Client: What surface does this minibinder cover? Its target is a fasciclin domain-containing protein from Elioraea.

Target sequence: MTTRRFVLFGSAGLVLAACGGAATTERAAPAPAYRDLATVLASDADLERFVDAMNRTEADQMLRSAGVYTVFAPTDSGWGGIPASQREALFPANAPADPVRGRALVSAHVVEGRHPLSEFEGRTVRLVTQNGNRIVVDGTDPNRITVRSERDAGYGAGTGVVAWGASTITRADIPASNGIVHIVDRPILP

Starting binder: QPETAQDRYYALPRSVRLRLRREAARLVREENRRAGGRLTESQKKQAFFRFLIQVNNAYAARVAQ

Consultant: Its three helices cover a largely helical, highly charged patch. The target presents acidic E48, D52, E58 and D60, basic R49, R56 and R87, and a loop carrying F91 and A93. All structures and binding changes here are computed from modelled interfaces, not measured.

Client: I'll name mutations by their position in the binder. Suppose the first step introduces E41R+N57R, at two helix 3 positions with no stable target contact. What happens to binding?

Consultant: Predicted binding stays about the same, so the starting design remains the running best. R41 comes near the target's R64, a like charge, and R57 finds no lasting partner.

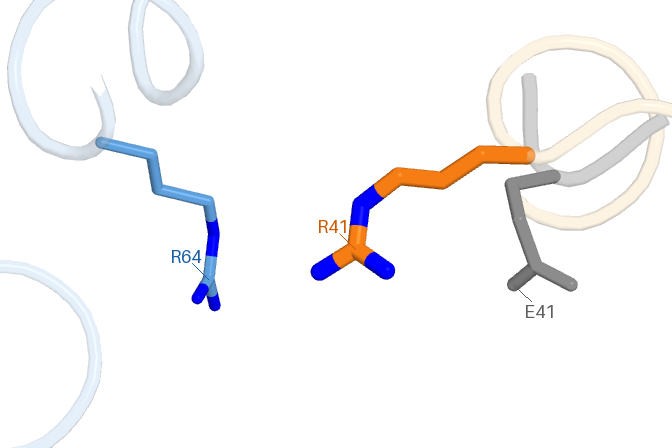
E41R beside target R64, with the old side chain gray, the new one orange and target residues blue. Here and below, any dashes link polar atoms that lie close in one sampled model; the discussion ignores those that don't recur across predictions.

Client: How is binding affected by Q1L+R14L? Q1 rests on target P83 and hydrogen-bonds to the A84 backbone, while R14, in helix 2, lies against target A45.

Consultant: Negatively, in the prediction. L1 touches target G81 instead, and L14 loses hold of the target. Leucine's side chain cannot hydrogen-bond and is shorter than arginine's, so either mutation could contribute.

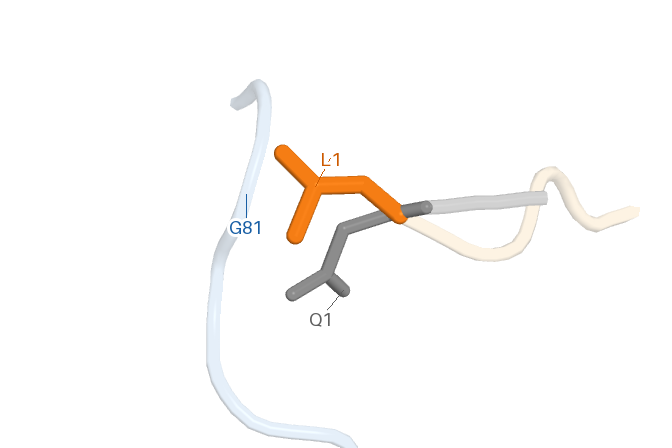
Q1L near target G81, with the old binder overlaid on the new pose.

Client: What would you expect from Q1L+Y10R? Besides changing Q1 again, it replaces a helix 1 tyrosine that lies against target E48, R49 and D52 and hydrogen-bonds to D52.

Consultant: Probably much weaker binding. The model cannot place the binder reliably, so new contacts are unknown. Losing the ring and putting a positive charge beside target R49 are plausible causes.

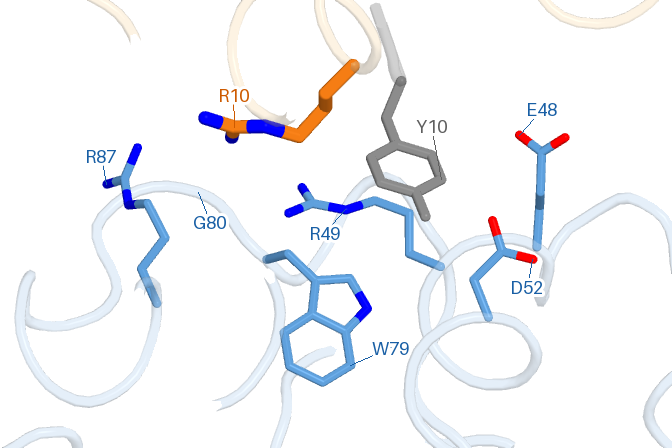
Y10R with target E48, R49, D52 and R87.

Client: What happens with D7L+K45W? D7, in helix 1, forms salt bridges with target R49 and R87, and K45, in helix 3, forms one with target D60.

Consultant: Predicted binding decreases sharply, and no dependable arrangement emerges. Both mutations replace a complementary charge with a hydrophobic group, which may loosen two helices at once.

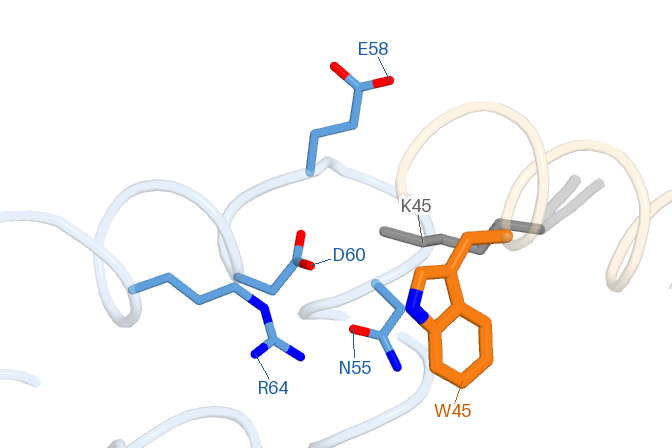
K45W with target N55, E58, D60 and R64.

Client: How is binding affected by T4S+D7L? T4, in the opening loop, touches target A84, and D7 has those same arginine partners.

Consultant: Negatively, the model says. The binder shifts, S4 only grazes target A93, and Q1 loses its contacts. L7 leans on target R87 but cannot pair with its charge, which likely matters.

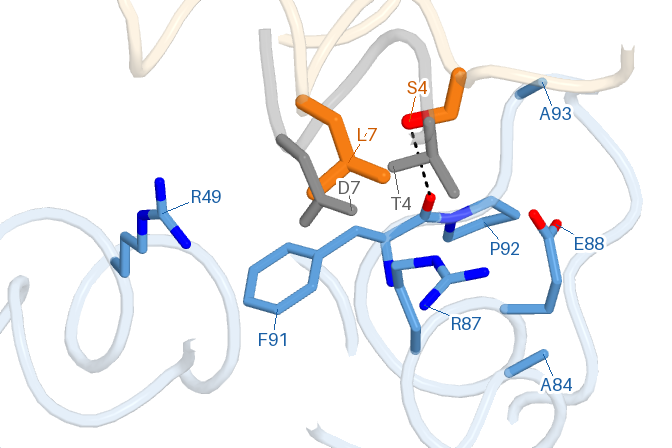
T4S+D7L with target R49, A84, R87 and A93.

Client: What would you expect from F49Y+I53Y, in helix 3? F49 sits against target D52, N55 and R56, and I53 against target A93.

Consultant: Stronger predicted binding, making this the running best. Y49 keeps the ring's packing and adds hydrogen bonds to target D52 and N55. Y53 retains A93 while touching and hydrogen-bonding to target R56, and binder K45 gains a salt bridge to target E58. Tyrosine seems to suit this polar surface by offering both a ring and a hydroxyl, though neither mutation can be credited alone.

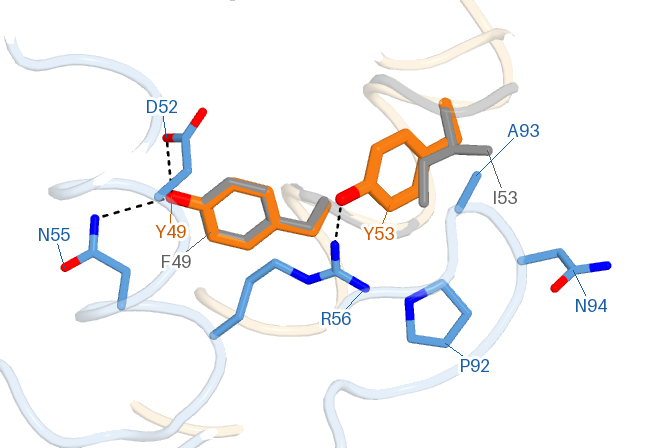
F49Y+I53Y with target D52, N55, R56 and A93.

Client: Carrying both tyrosines forward, what happens with D7T+R21F? D7 pairs with target R49 and R87, while R21, in helix 2, lies along target E48 and forms salt bridges with E48 and D52.

Consultant: Computed binding falls steeply, and the binder's placement becomes uncertain. Neither replacement is charged, so I suspect the loss of pairing with both basic and acidic target residues.

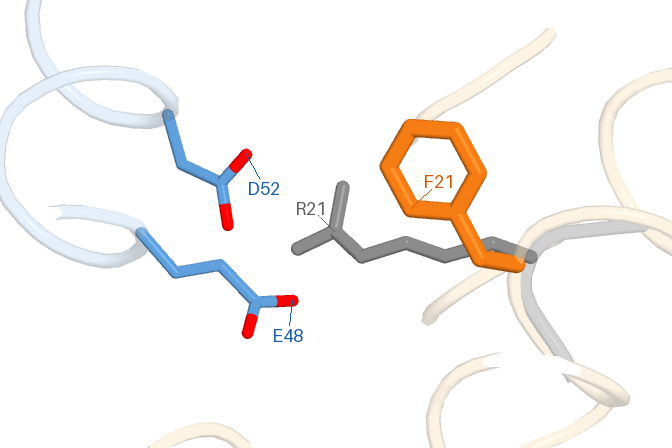
R21F with target E48 and D52, the variant overlaid on the earlier design's pose.

Client: How is binding affected by Q6F+Y10F? In helix 1, Q6 hydrogen-bonds to the target's F91 backbone and touches A93. Y10 covers target E48 and R49 and bonds to D52.

Consultant: Very negatively, by prediction. F6 rests on target F91 and F10 still covers E48 and R49, but both hydrogen bonds vanish, as does one from binder Q46 to target E58. Packing alone apparently cannot replace the polar groups.

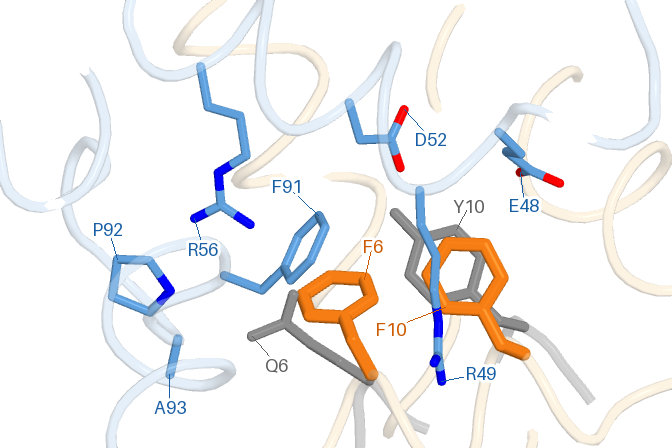
Q6F+Y10F with target E48, R49, D52 and F91.

Client: What would you expect from E41R+N57R now that the tyrosines are present? Neither E41 nor N57 has a consistent target partner.

Consultant: Binding is predicted to strengthen, and this becomes the running best. R41 lies against target R64 despite their like charges, and R57 remains unpartnered. The binder shifts, so T4 touches and hydrogen-bonds to target E88, while Y9 loses its bond to target E48 and Y53 lets go of target R56. The same pair made little difference earlier, so the background seems to matter, but the contacts don't clearly explain the gain.

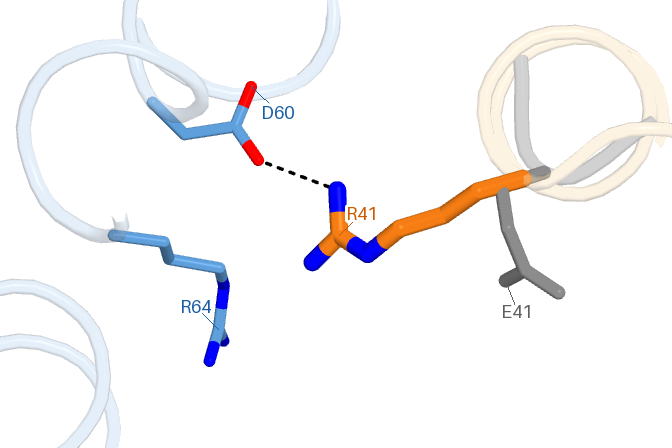
E41R with target D60 and R64.

Client: Starting from that design, what happens with T4N+R41E? T4 holds target E88, and R41 touches target R64.

Consultant: Modelled binding decreases. The binder moves, N4 merely brushes target A84, R87 and E88, E41 has no stable contact, and Q6 loses a bond to target R56. Glutamate might look the natural partner for R64, yet no salt bridge appears. With T4 changing too, the reversal's own effect is unclear.

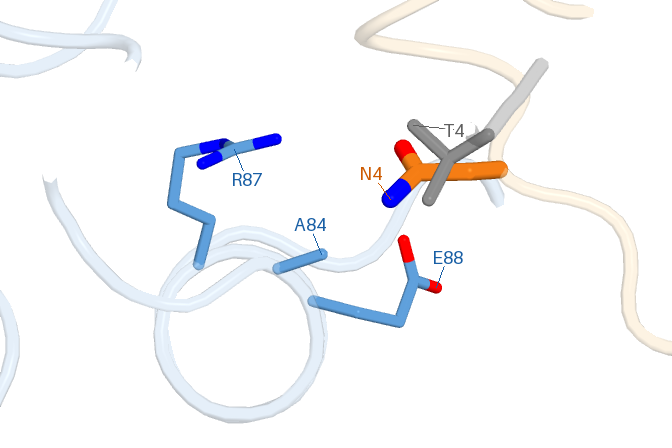
T4N with target A84, R87 and E88.

Client: How is binding affected by Q6W+S42A? In the running best, Q6 hydrogen-bonds to target R56, E88 and the F91 backbone, and touches A93. S42, in helix 3, bonds to target E58.

Consultant: Negatively, as computed. In a shifted pose, W6 lies against target R56 and A93 and bonds to the P92 backbone, while A42 hardly reaches E58. Tryptophan can donate a hydrogen bond but lacks glutamine's accepting oxygen, and alanine has no hydroxyl, so both may thin the polar network.

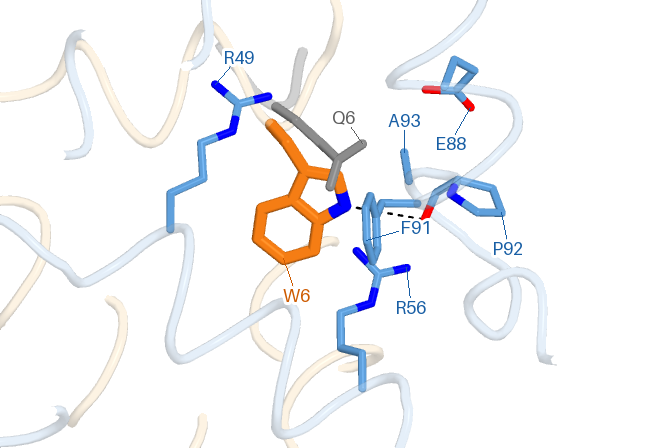
Q6W with target R56, E88, F91, P92 and A93.

Client: What would you expect from E3Q+Q6Y? E3, in the opening loop, has no regular target contact, while Q6 links target R56, E88 and F91.

Consultant: I'd expect far weaker binding. Q3 stays unengaged, and Y6 keeps only the contact with target A93. The binder shifts and T4 loses its bond to target E88. The contacts point to position 6, where a rigid ring probably cannot reproduce the amide's geometry.

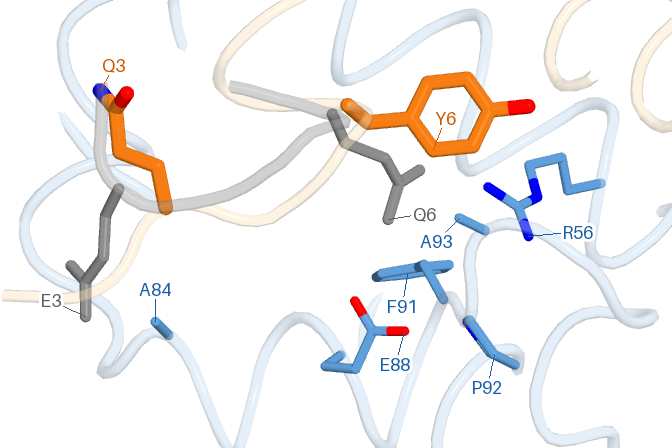
E3Q+Q6Y with target R56, E88, F91 and A93.

Client: What happens with Q6W+Q46R? Q6 has that same network, and Q46, in helix 3, hydrogen-bonds to target E58 and the R56 backbone.

Consultant: Predicted binding drops. The pose changes, and W6 again rests on target R56 and A93 and bonds to the P92 backbone. R46 finds no steady partner, even with acidic target residues nearby. A complementary charge seems of little use without the right reach and direction.

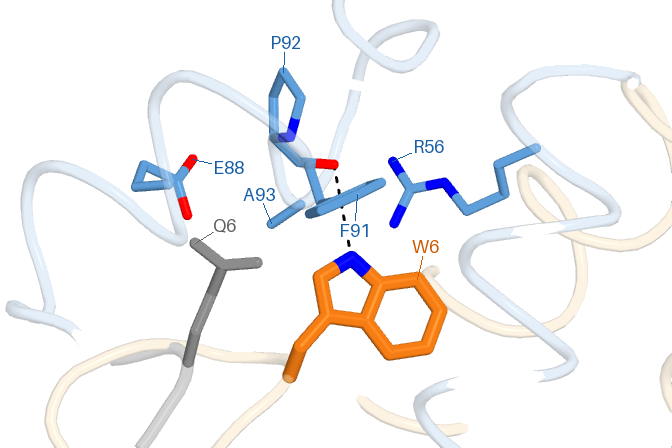
Q6W with target R56, E88, P92 and A93.

Client: How is binding affected by D7N+K45R? D7 pairs with target R49 and R87. K45 lies against target N55 and D60 and forms salt bridges with E58 and D60.

Consultant: Very negatively, according to the model. N7 keeps just a hydrogen bond to target R49, and R45 retains N55 and D60 but loses E58. As the binder shifts, T4 and Q6 both release target E88. These conservative swaps suggest that exact charge, shape or both matter here.

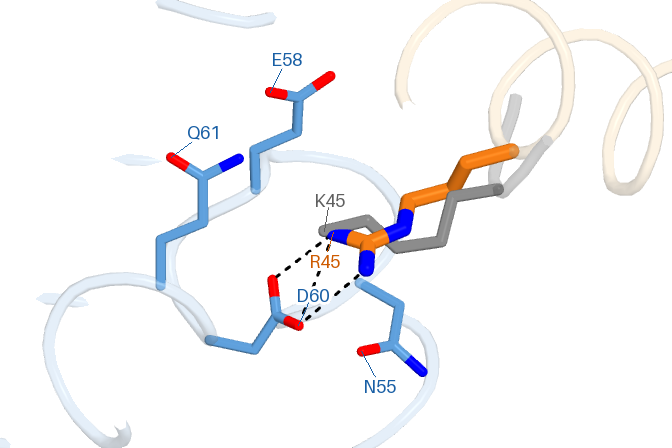
K45R with target N55, E58, D60 and Q61.

Client: What would you expect from T4N+Q46H? T4 bonds to target E88, and Q46 to target E58 and the R56 backbone.

Consultant: A large predicted weakening. The binder moves, and both new residues only skim those partners. Binder R57 gains a hydrogen bond to target N94, apparently too little to compensate. Both replacements are polar, so the likely problem is where their bonding groups land.

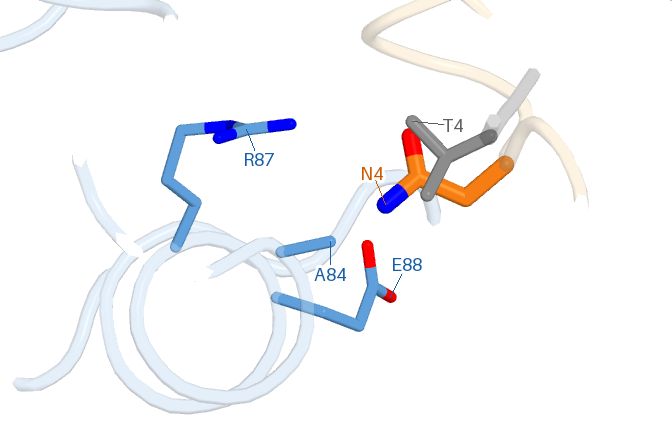
T4N with target A84, R87 and E88.

Client: What happens with R17N+K45R? R17, in helix 2, forms a salt bridge with target E48, and K45 bridges target E58 and D60.

Consultant: Computed binding decreases greatly, with no trustworthy pose to inspect. Short, neutral asparagine cannot make R17's salt bridge, and arginine at 45 may again fit less well than lysine.

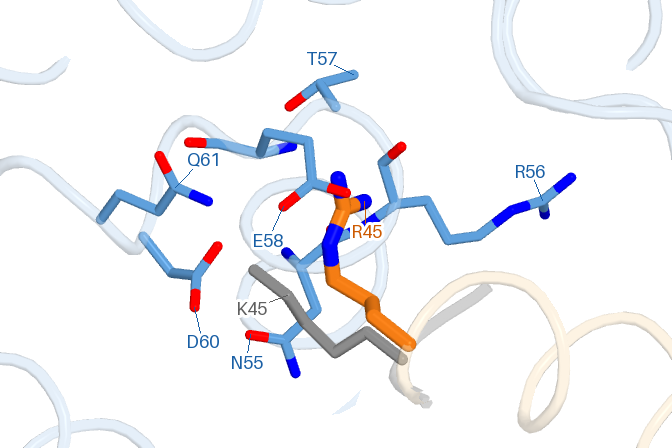
K45R with target N55, E58 and D60, the variant overlaid on the earlier design's pose.

Client: How is binding affected by Q6M+F51H? Q6 bonds to target R56, E88 and F91, while F51, in helix 3, makes no sustained target contact.

Consultant: Negatively, in the prediction. M6 touches only target A93, H51 stays unengaged, and the shifted binder loses T4's bond to target E88. Methionine is about glutamine's size but lacks its amide, which again suggests hydrogen bonding matters at position 6. An effect of H51 on the binder's own fold can't be excluded.

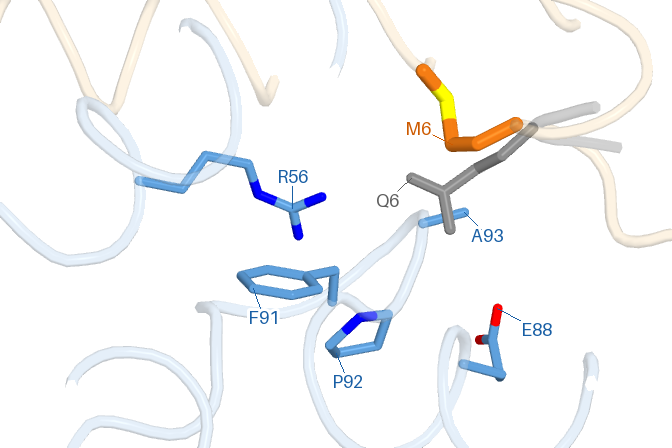
Q6M with target R56, E88, F91 and A93.

Client: Which design comes out best overall?

Consultant: The one carrying E41R+F49Y+I53Y+N57R. It is predicted to bind far better than the start, and its interface is modelled with confidence.

Its sequence: QPETAQDRYYALPRSVRLRLRREAARLVREENRRAGGRLTRSQKKQAFYRFLYQVNRAYAARVAQ

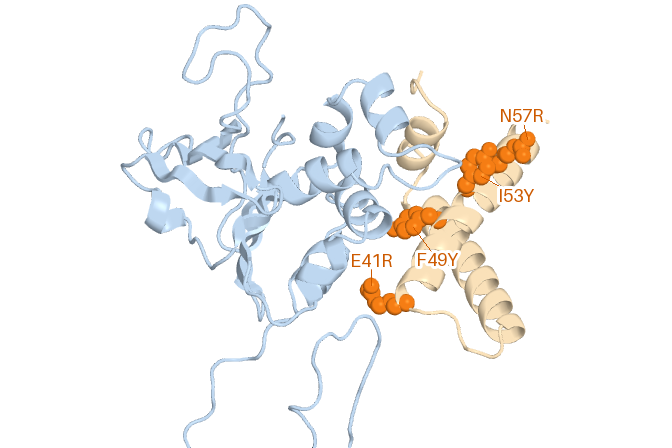
The whole final complex, with the target pale blue, the binder pale orange and side chains that differ from the start as orange spheres.

Client: So what does this target want from a binder?

Consultant: The predictions favor matched charges and well-placed hydrogen bonds, though mutations came in pairs, so individual preferences are inferences. For charge, they favor aspartate at 7 facing target R49 and R87, arginines at 17 and 21 facing the E48 and D52 patch, and lysine at 45 between target E58 and D60.

For hydrogen bonds, they favor threonine at 4 for target E88, glutamine at 6 for target R56, E88 and the F91 backbone, and serine at 42 and glutamine at 46 for target E58. Tyrosines suit positions 10 and 49, where each packs and bonds to target D52, and position 53, which ends up against target A93 and N94. Arginines at 41 and 57 help as a pair only once Y49 and Y53 are present, for unclear reasons.

The predictions argue against neutralizing the salt bridges, putting aromatic or hydrophobic side chains at 6, and replacing Y10. They also caution against assuming that a similar side chain will do, since every variant with D7N, K45R or Y10F is predicted to bind far more weakly.